# Redesigning a minibinder against a Myxococcus AMIN domain protein

The most distinctive residue of this site was a loop phenylalanine, the second of an adjacent pair, lying near the exposed edge of a β-strand. The target was an AMIN domain-containing protein from Myxococcus, possibly just one domain of it, and the binder was a 65-residue miniprotein. No experiment stands behind the structures or binding outcomes described here; all are predictions.

Target sequence: MEPSRQGGASSDVTVSSRRKTLTLVGFQPQASASRVFVRTNEPVSYSVSEQGRVVVLELENTRVDSSNNTLPLDTSFFASPVLRVDPSASGRDVRITIQLRQATPFQARQEGNVISLDFQRTGR

Starting binder: GFEFAIDDGRLFITISGPSAEDRKLILEALEAIEKMIIKQNFSKEETEENLKEFRKFVEEIEKQQ

In the starting model, the binder's first strand paired with the target's edge strand, with backbone hydrogen bonds from binder Phe4 to target Phe27 and from binder Ile6 to target Val25. The binder's first helix covered the target loop carrying Asp74, Phe77 and that distinctive residue, Phe78.

Every substitution was made in the binder. Each variant was built on and compared with the baseline, the best design up to that point.

## Phe2→His/Lys39→Trp

Phe2, on the binder's strand, rested on target Pro29, while helical Lys39 lay against target Phe77 and formed a salt bridge with target Asp74. The pair was predicted to be damaging, and no reliable pose emerged. Tryptophan cannot replace a positive charge and histidine is more polar than phenylalanine, so either could have been responsible.

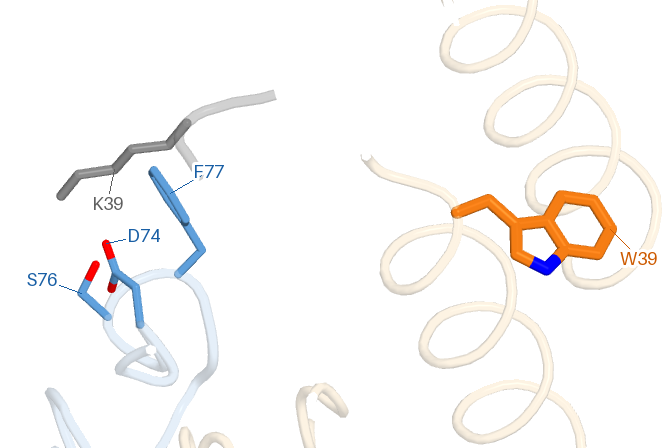
Lys39→Trp, laid onto the earlier pose near target Asp74, Ser76 and Phe77, with the old side chain gray, the new one orange and target residues blue. These views use one predicted model apiece and draw its polar contacts as dashes; only those that persist from model to model count as bonds in the text.

## Ala29→Asn

Ala29, on the first helix, only grazed target Phe78. With asparagine there, the modelled interface improved, and this became the baseline. Asn29 packed against Phe78, and binder Glu21 and Leu25 gained contact with target Ala31, although a few contacts elsewhere lapsed. The longer side chain probably filled space that alanine had left open.

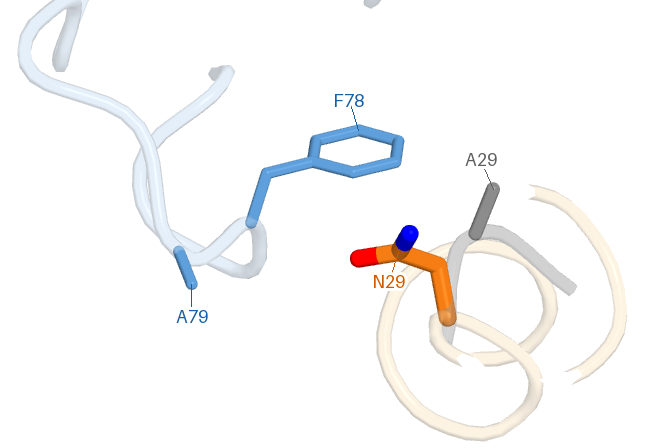
Ala29→Asn beside target Phe78 and Ala79.

## Phe4→Gly/Glu28→Ala

Besides pairing with the target strand, Phe4 touched target Pro29 and Phe78; helical Glu28 had no steady partner. The modelled interface deteriorated sharply, leaving no trustworthy pose. Glycine removes the hydrophobic side chain and makes a strand more flexible, a likely cause, though the two substitutions were not separated.

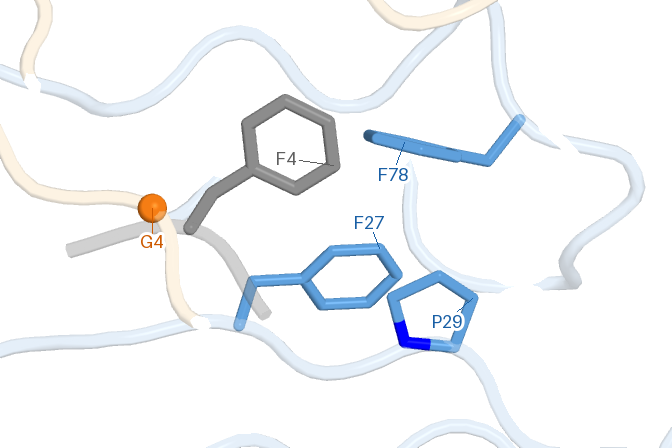
Phe4→Gly with target Phe27, Pro29 and Phe78.

## Phe2→Tyr/Gln40→Leu

Phe2 sat on target Pro29, and Gln40, on the helix, hydrogen-bonded to the backbone of target Pro72. These substitutions were predicted to be damaging, and the binder could not be placed with confidence. Leucine cannot make that hydrogen bond, but tyrosine's added hydroxyl may also have fitted poorly.

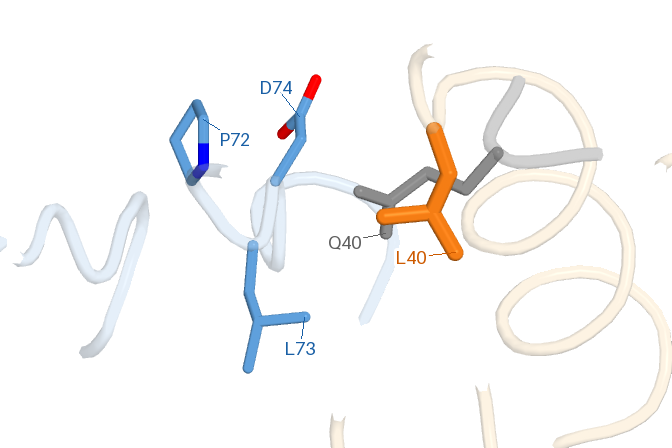
Gln40→Leu near target Pro72, Leu73 and Asp74.

## Phe4→Met/Ala5→Thr

These strand neighbours faced different partners: target Pro29 and Phe78 for Phe4, target Leu24 for Ala5. The modelled interface deteriorated, with no dependable pose to inspect. Flexible methionine may have packed less firmly than the ring, or branched threonine may have crowded its surroundings.

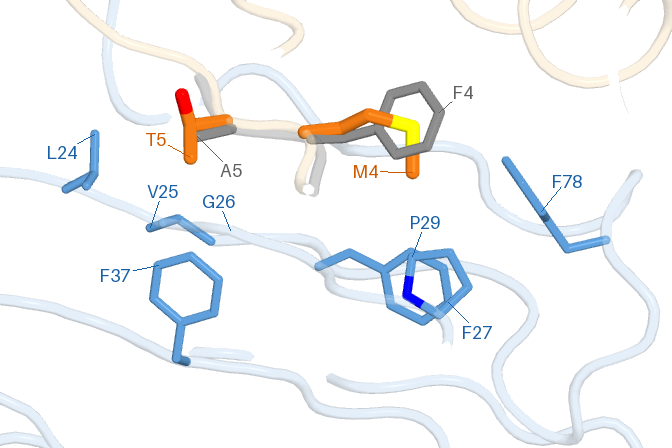
Phe4→Met/Ala5→Thr with target Leu24, Val25, Gly26, Phe27, Pro29, Phe37 and Phe78.

## Ile33→Tyr/Met36→Tyr

Both of these helix residues leaned on target Phe78. Replacing them was predicted to be severely damaging, and no convincing complex formed in the model. Two large rings were probably more than the space around Phe78 could hold.

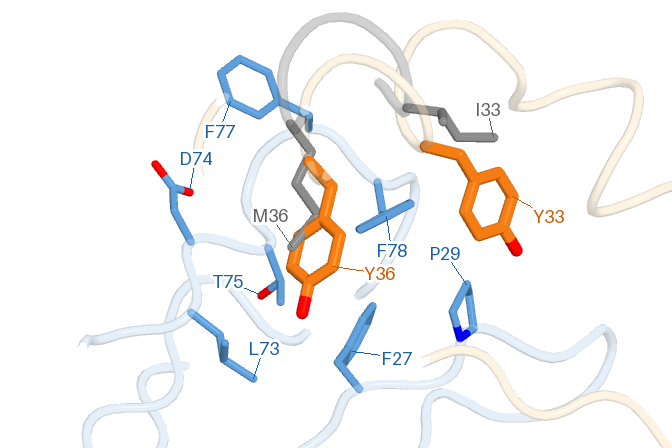
Ile33→Tyr/Met36→Tyr with target Phe27, Pro29, Leu73, Asp74, Thr75, Phe77 and Phe78.

## Asp7→Glu/Leu25→Met

Asp7, on the strand, touched target Leu24, and Leu25, on the helix, touched target Gln30 and Ala31. The pair was predicted to be tolerated, with no real gain, so the baseline stayed. Glu7 kept the Leu24 contact, Met25 shifted to target Pro29 and Gln30, and binder Glu21 lost target Ala31. Both substitutions conserved side-chain character, which may explain the even result.

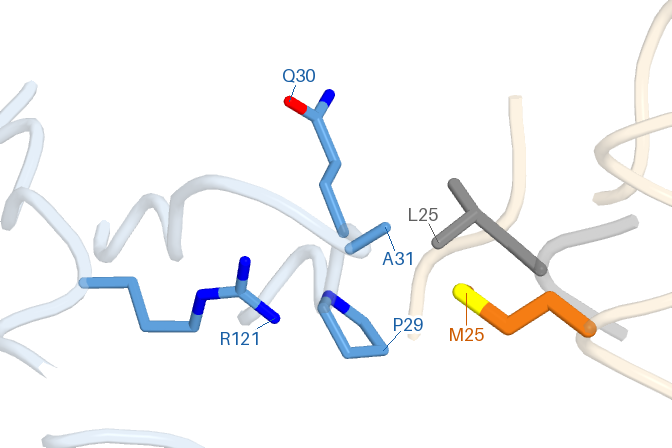
Leu25→Met among target Pro29, Gln30, Ala31 and Arg121.

## Ile6→Met/Ala32→Gly

Ile6 paired with target Val25 and packed against target Leu71 and Leu73, while helical Ala32 met target Phe77 and Phe78. The combination was predicted to be advantageous and was carried forward.

Met6 kept the backbone bond and the Leu73 contact, whereas Gly32 scarcely reached the phenylalanines. Elsewhere, binder Phe2 gained target Phe78, Phe4 traded target Pro29 for Phe27, and Glu28 formed a salt bridge with target Arg121; binder Glu3 and Asp7 lost packing contacts. Removing a methyl group may have let the helix settle differently, but neither substitution could be credited alone.

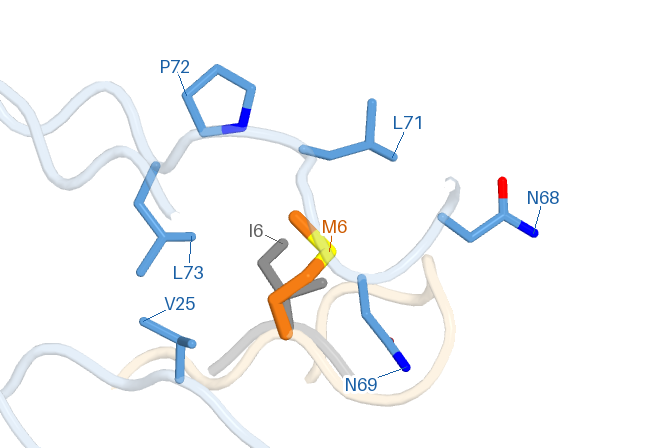
Ile6→Met with target Val25, Asn68, Asn69, Leu71, Pro72 and Leu73.

## Phe2→Ser/Leu25→Asn

Phe2 now bridged target Pro29 and Phe78, and Leu25 lay against target Gln30 and Ala31. The modelled interface deteriorated. The binder adopted a different pose, in which Ser2 had no steady contact and Asn25 touched target Ala79. Exchanging two hydrophobic side chains for small polar ones probably loosened this end of the interface.

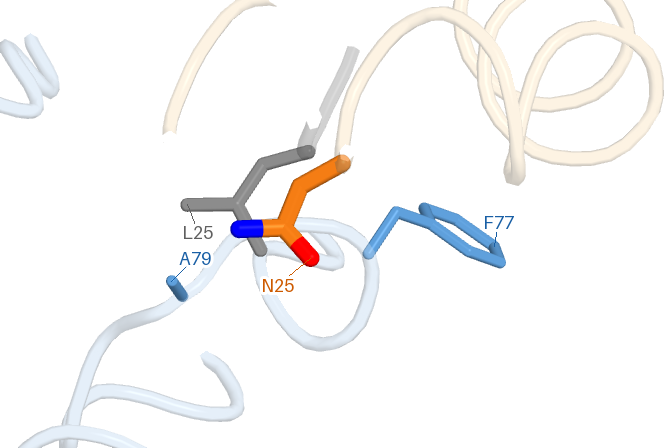
Leu25→Asn near target Phe77 and Ala79, with the old binder laid onto the new pose.

## Phe4→Arg/Glu28→Asp

Phe4 nestled against target Phe27 and Phe78, and Glu28 paired with target Arg121. The prediction was heavily damaging, with no credible pose. Arginine would bring a charge into an aromatic patch, and the shorter aspartate might fall short of Arg121.

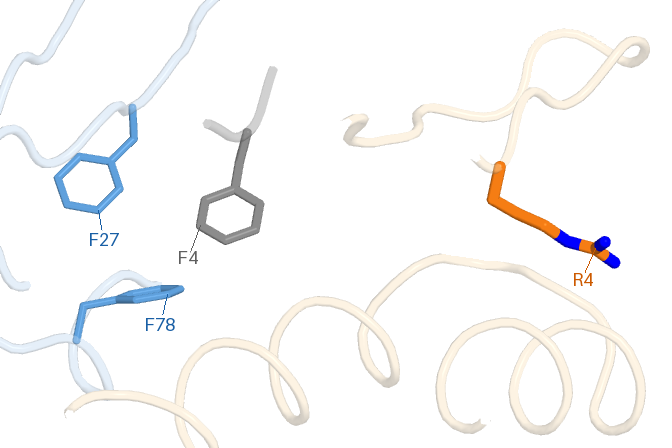
Phe4→Arg, laid onto the earlier pose beside target Phe27 and Phe78.

## Asp7→Glu/Glu62→Lys

Asp7 by now only brushed target Thr23 and Asn69, and Glu62, on the second helix, had no steady target contact. The modelled interface improved, giving a new baseline. Glu7 packed on target Leu24, while Lys62 also lacked a partner. Glutamate's extra reach may have restored a contact that aspartate still had when this substitution was first tried, though an indirect effect of Lys62 could not be excluded.

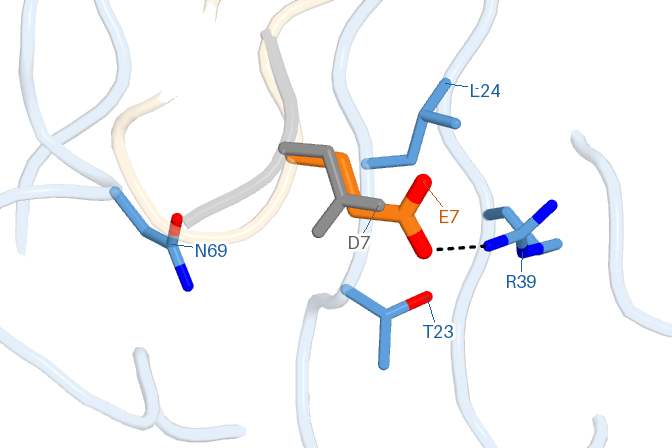
Asp7→Glu with target Thr23, Leu24, Arg39 and Asn69.

## Glu21→Phe/Leu25→Tyr

A helical turn apart, Glu21 touched target Ala31 and Leu25 touched target Gln30. Aromatics here were predicted to be damaging. Phe21 spread over target Pro29, Gln30, Ala31 and Arg121, and Tyr25 met Pro29. However, binder Glu28 lost its salt bridge, binder Glu31 left target Phe77, and binder Asn29 lost a hydrogen bond that the baseline made to the backbone of target Ala79. The rings apparently gained packing at the expense of better interactions along the helix.

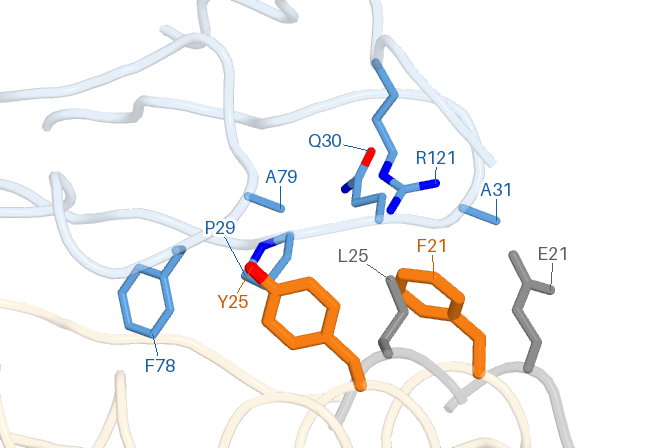
Glu21→Phe/Leu25→Tyr with target Pro29, Gln30, Ala31, Phe78, Ala79 and Arg121.

## Glu7→Ser/Ile33→Leu

Glu7 rested on target Leu24, and Ile33 was only marginally in contact with target Phe78. The modelled interface deteriorated greatly, and the pose became uncertain. Serine lacks glutamate's reach and charge, and leucine may have disturbed the binder's own packing, but the contacts alone did not explain so large a loss.

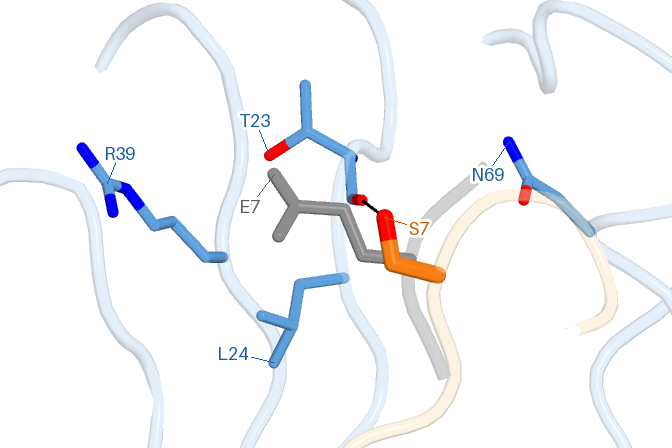
Glu7→Ser near target Thr23, Leu24, Arg39 and Asn69.

## Leu25→Ile

Leu25 packed against target Gln30. Exchanging it for its isomer was predicted to be damaging. Ile25 kept Gln30 and added target Pro29, so lost contacts were not the explanation. Its branch close to the backbone may have suited the surrounding side chains less well.

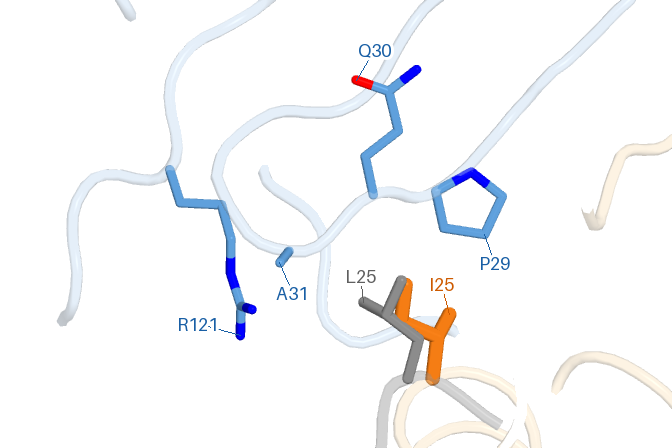
Leu25→Ile among target Pro29, Gln30, Ala31 and Arg121.

## Leu25→Ile/Asn29→Gly

Leu25 touched target Gln30, while Asn29 packed on target Phe78 and Ala79 and hydrogen-bonded to the latter's backbone. This time the modelled interface deteriorated steeply.

Gly29 barely reached target Phe77, and Ile25 moved onto target Pro29 and Phe78. Binder Glu28, Glu31 and Met36 lost their respective holds on target Arg121, Phe77 and Phe78. Since Ile25 alone cost less, the extra loss pointed to Asn29 as an anchor for the helix.

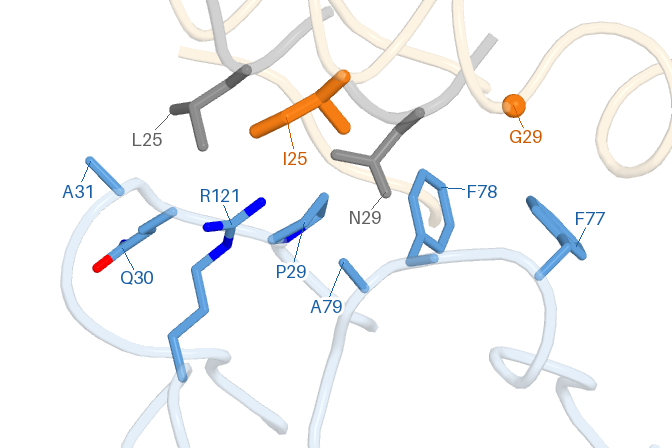
Leu25→Ile/Asn29→Gly with target Pro29, Gln30, Ala31, Phe77, Phe78, Ala79 and Arg121.

## Phe4→Leu/Leu25→Ile

Phe4 hydrogen-bonded through its backbone to target Phe27 and packed against both Phe27 and Phe78; Leu25 met target Gln30. Together, the substitutions were predicted to be advantageous, and they were kept.

Both new residues retained the same partners. Because Ile25 alone had been unfavorable, the gain was attributable to Leu4, at least alongside Ile25. A compact hydrophobic side chain may have fitted the target's rings more comfortably.

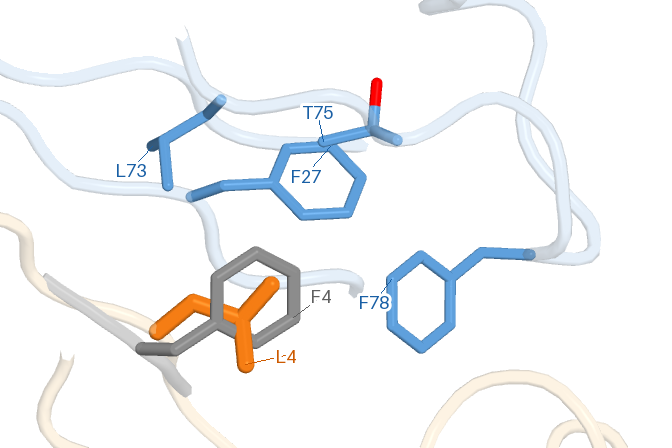
Phe4→Leu with target Phe27, Leu73, Thr75 and Phe78.

## The final design

That last variant was the best overall, with a confidently modelled interface predicted to be far better than the starting one. It carried Phe4→Leu/Ile6→Met/Asp7→Glu/Leu25→Ile/Ala29→Asn/Ala32→Gly/Glu62→Lys.

Final binder: GFELAMEDGRLFITISGPSAEDRKIILENLEGIEKMIIKQNFSKEETEENLKEFRKFVEEIKKQQ

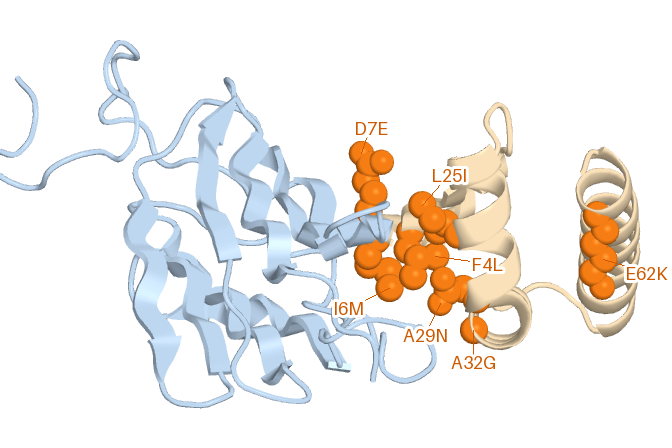
The whole final complex, with the target pale blue, the binder pale orange and side chains that differ from the start as orange spheres.

## What this target wants from a binder

The predictions favored a strand that paired with target Phe27 and Val25 through binder positions 4 and 6. Hydrophobic side chains suited this strand: phenylalanine at 2 against target Pro29 and Phe78, leucine at 4 against target Phe27 and Phe78, and methionine at 6 against target Leu71 and Leu73.

On the helix, they favored asparagine at 29, packing on target Phe78 and bonding to the Ala79 backbone, with a small residue at 32, methionine at 36 and a medium hydrophobic residue at 25. Around this core, the final model paired binder Glu7, Glu28 and Lys39 with target Arg39, Arg121 and Asp74, respectively.

The predictions disfavored glycine at 29 and, on evidence from paired substitutions only, glycine or arginine at 4, replacements for Phe2, serine at 7, and large aromatics at 21, 25, 33, 36 or 39. Added bulk helped less than a close fit around target Phe78 that left the polar links intact.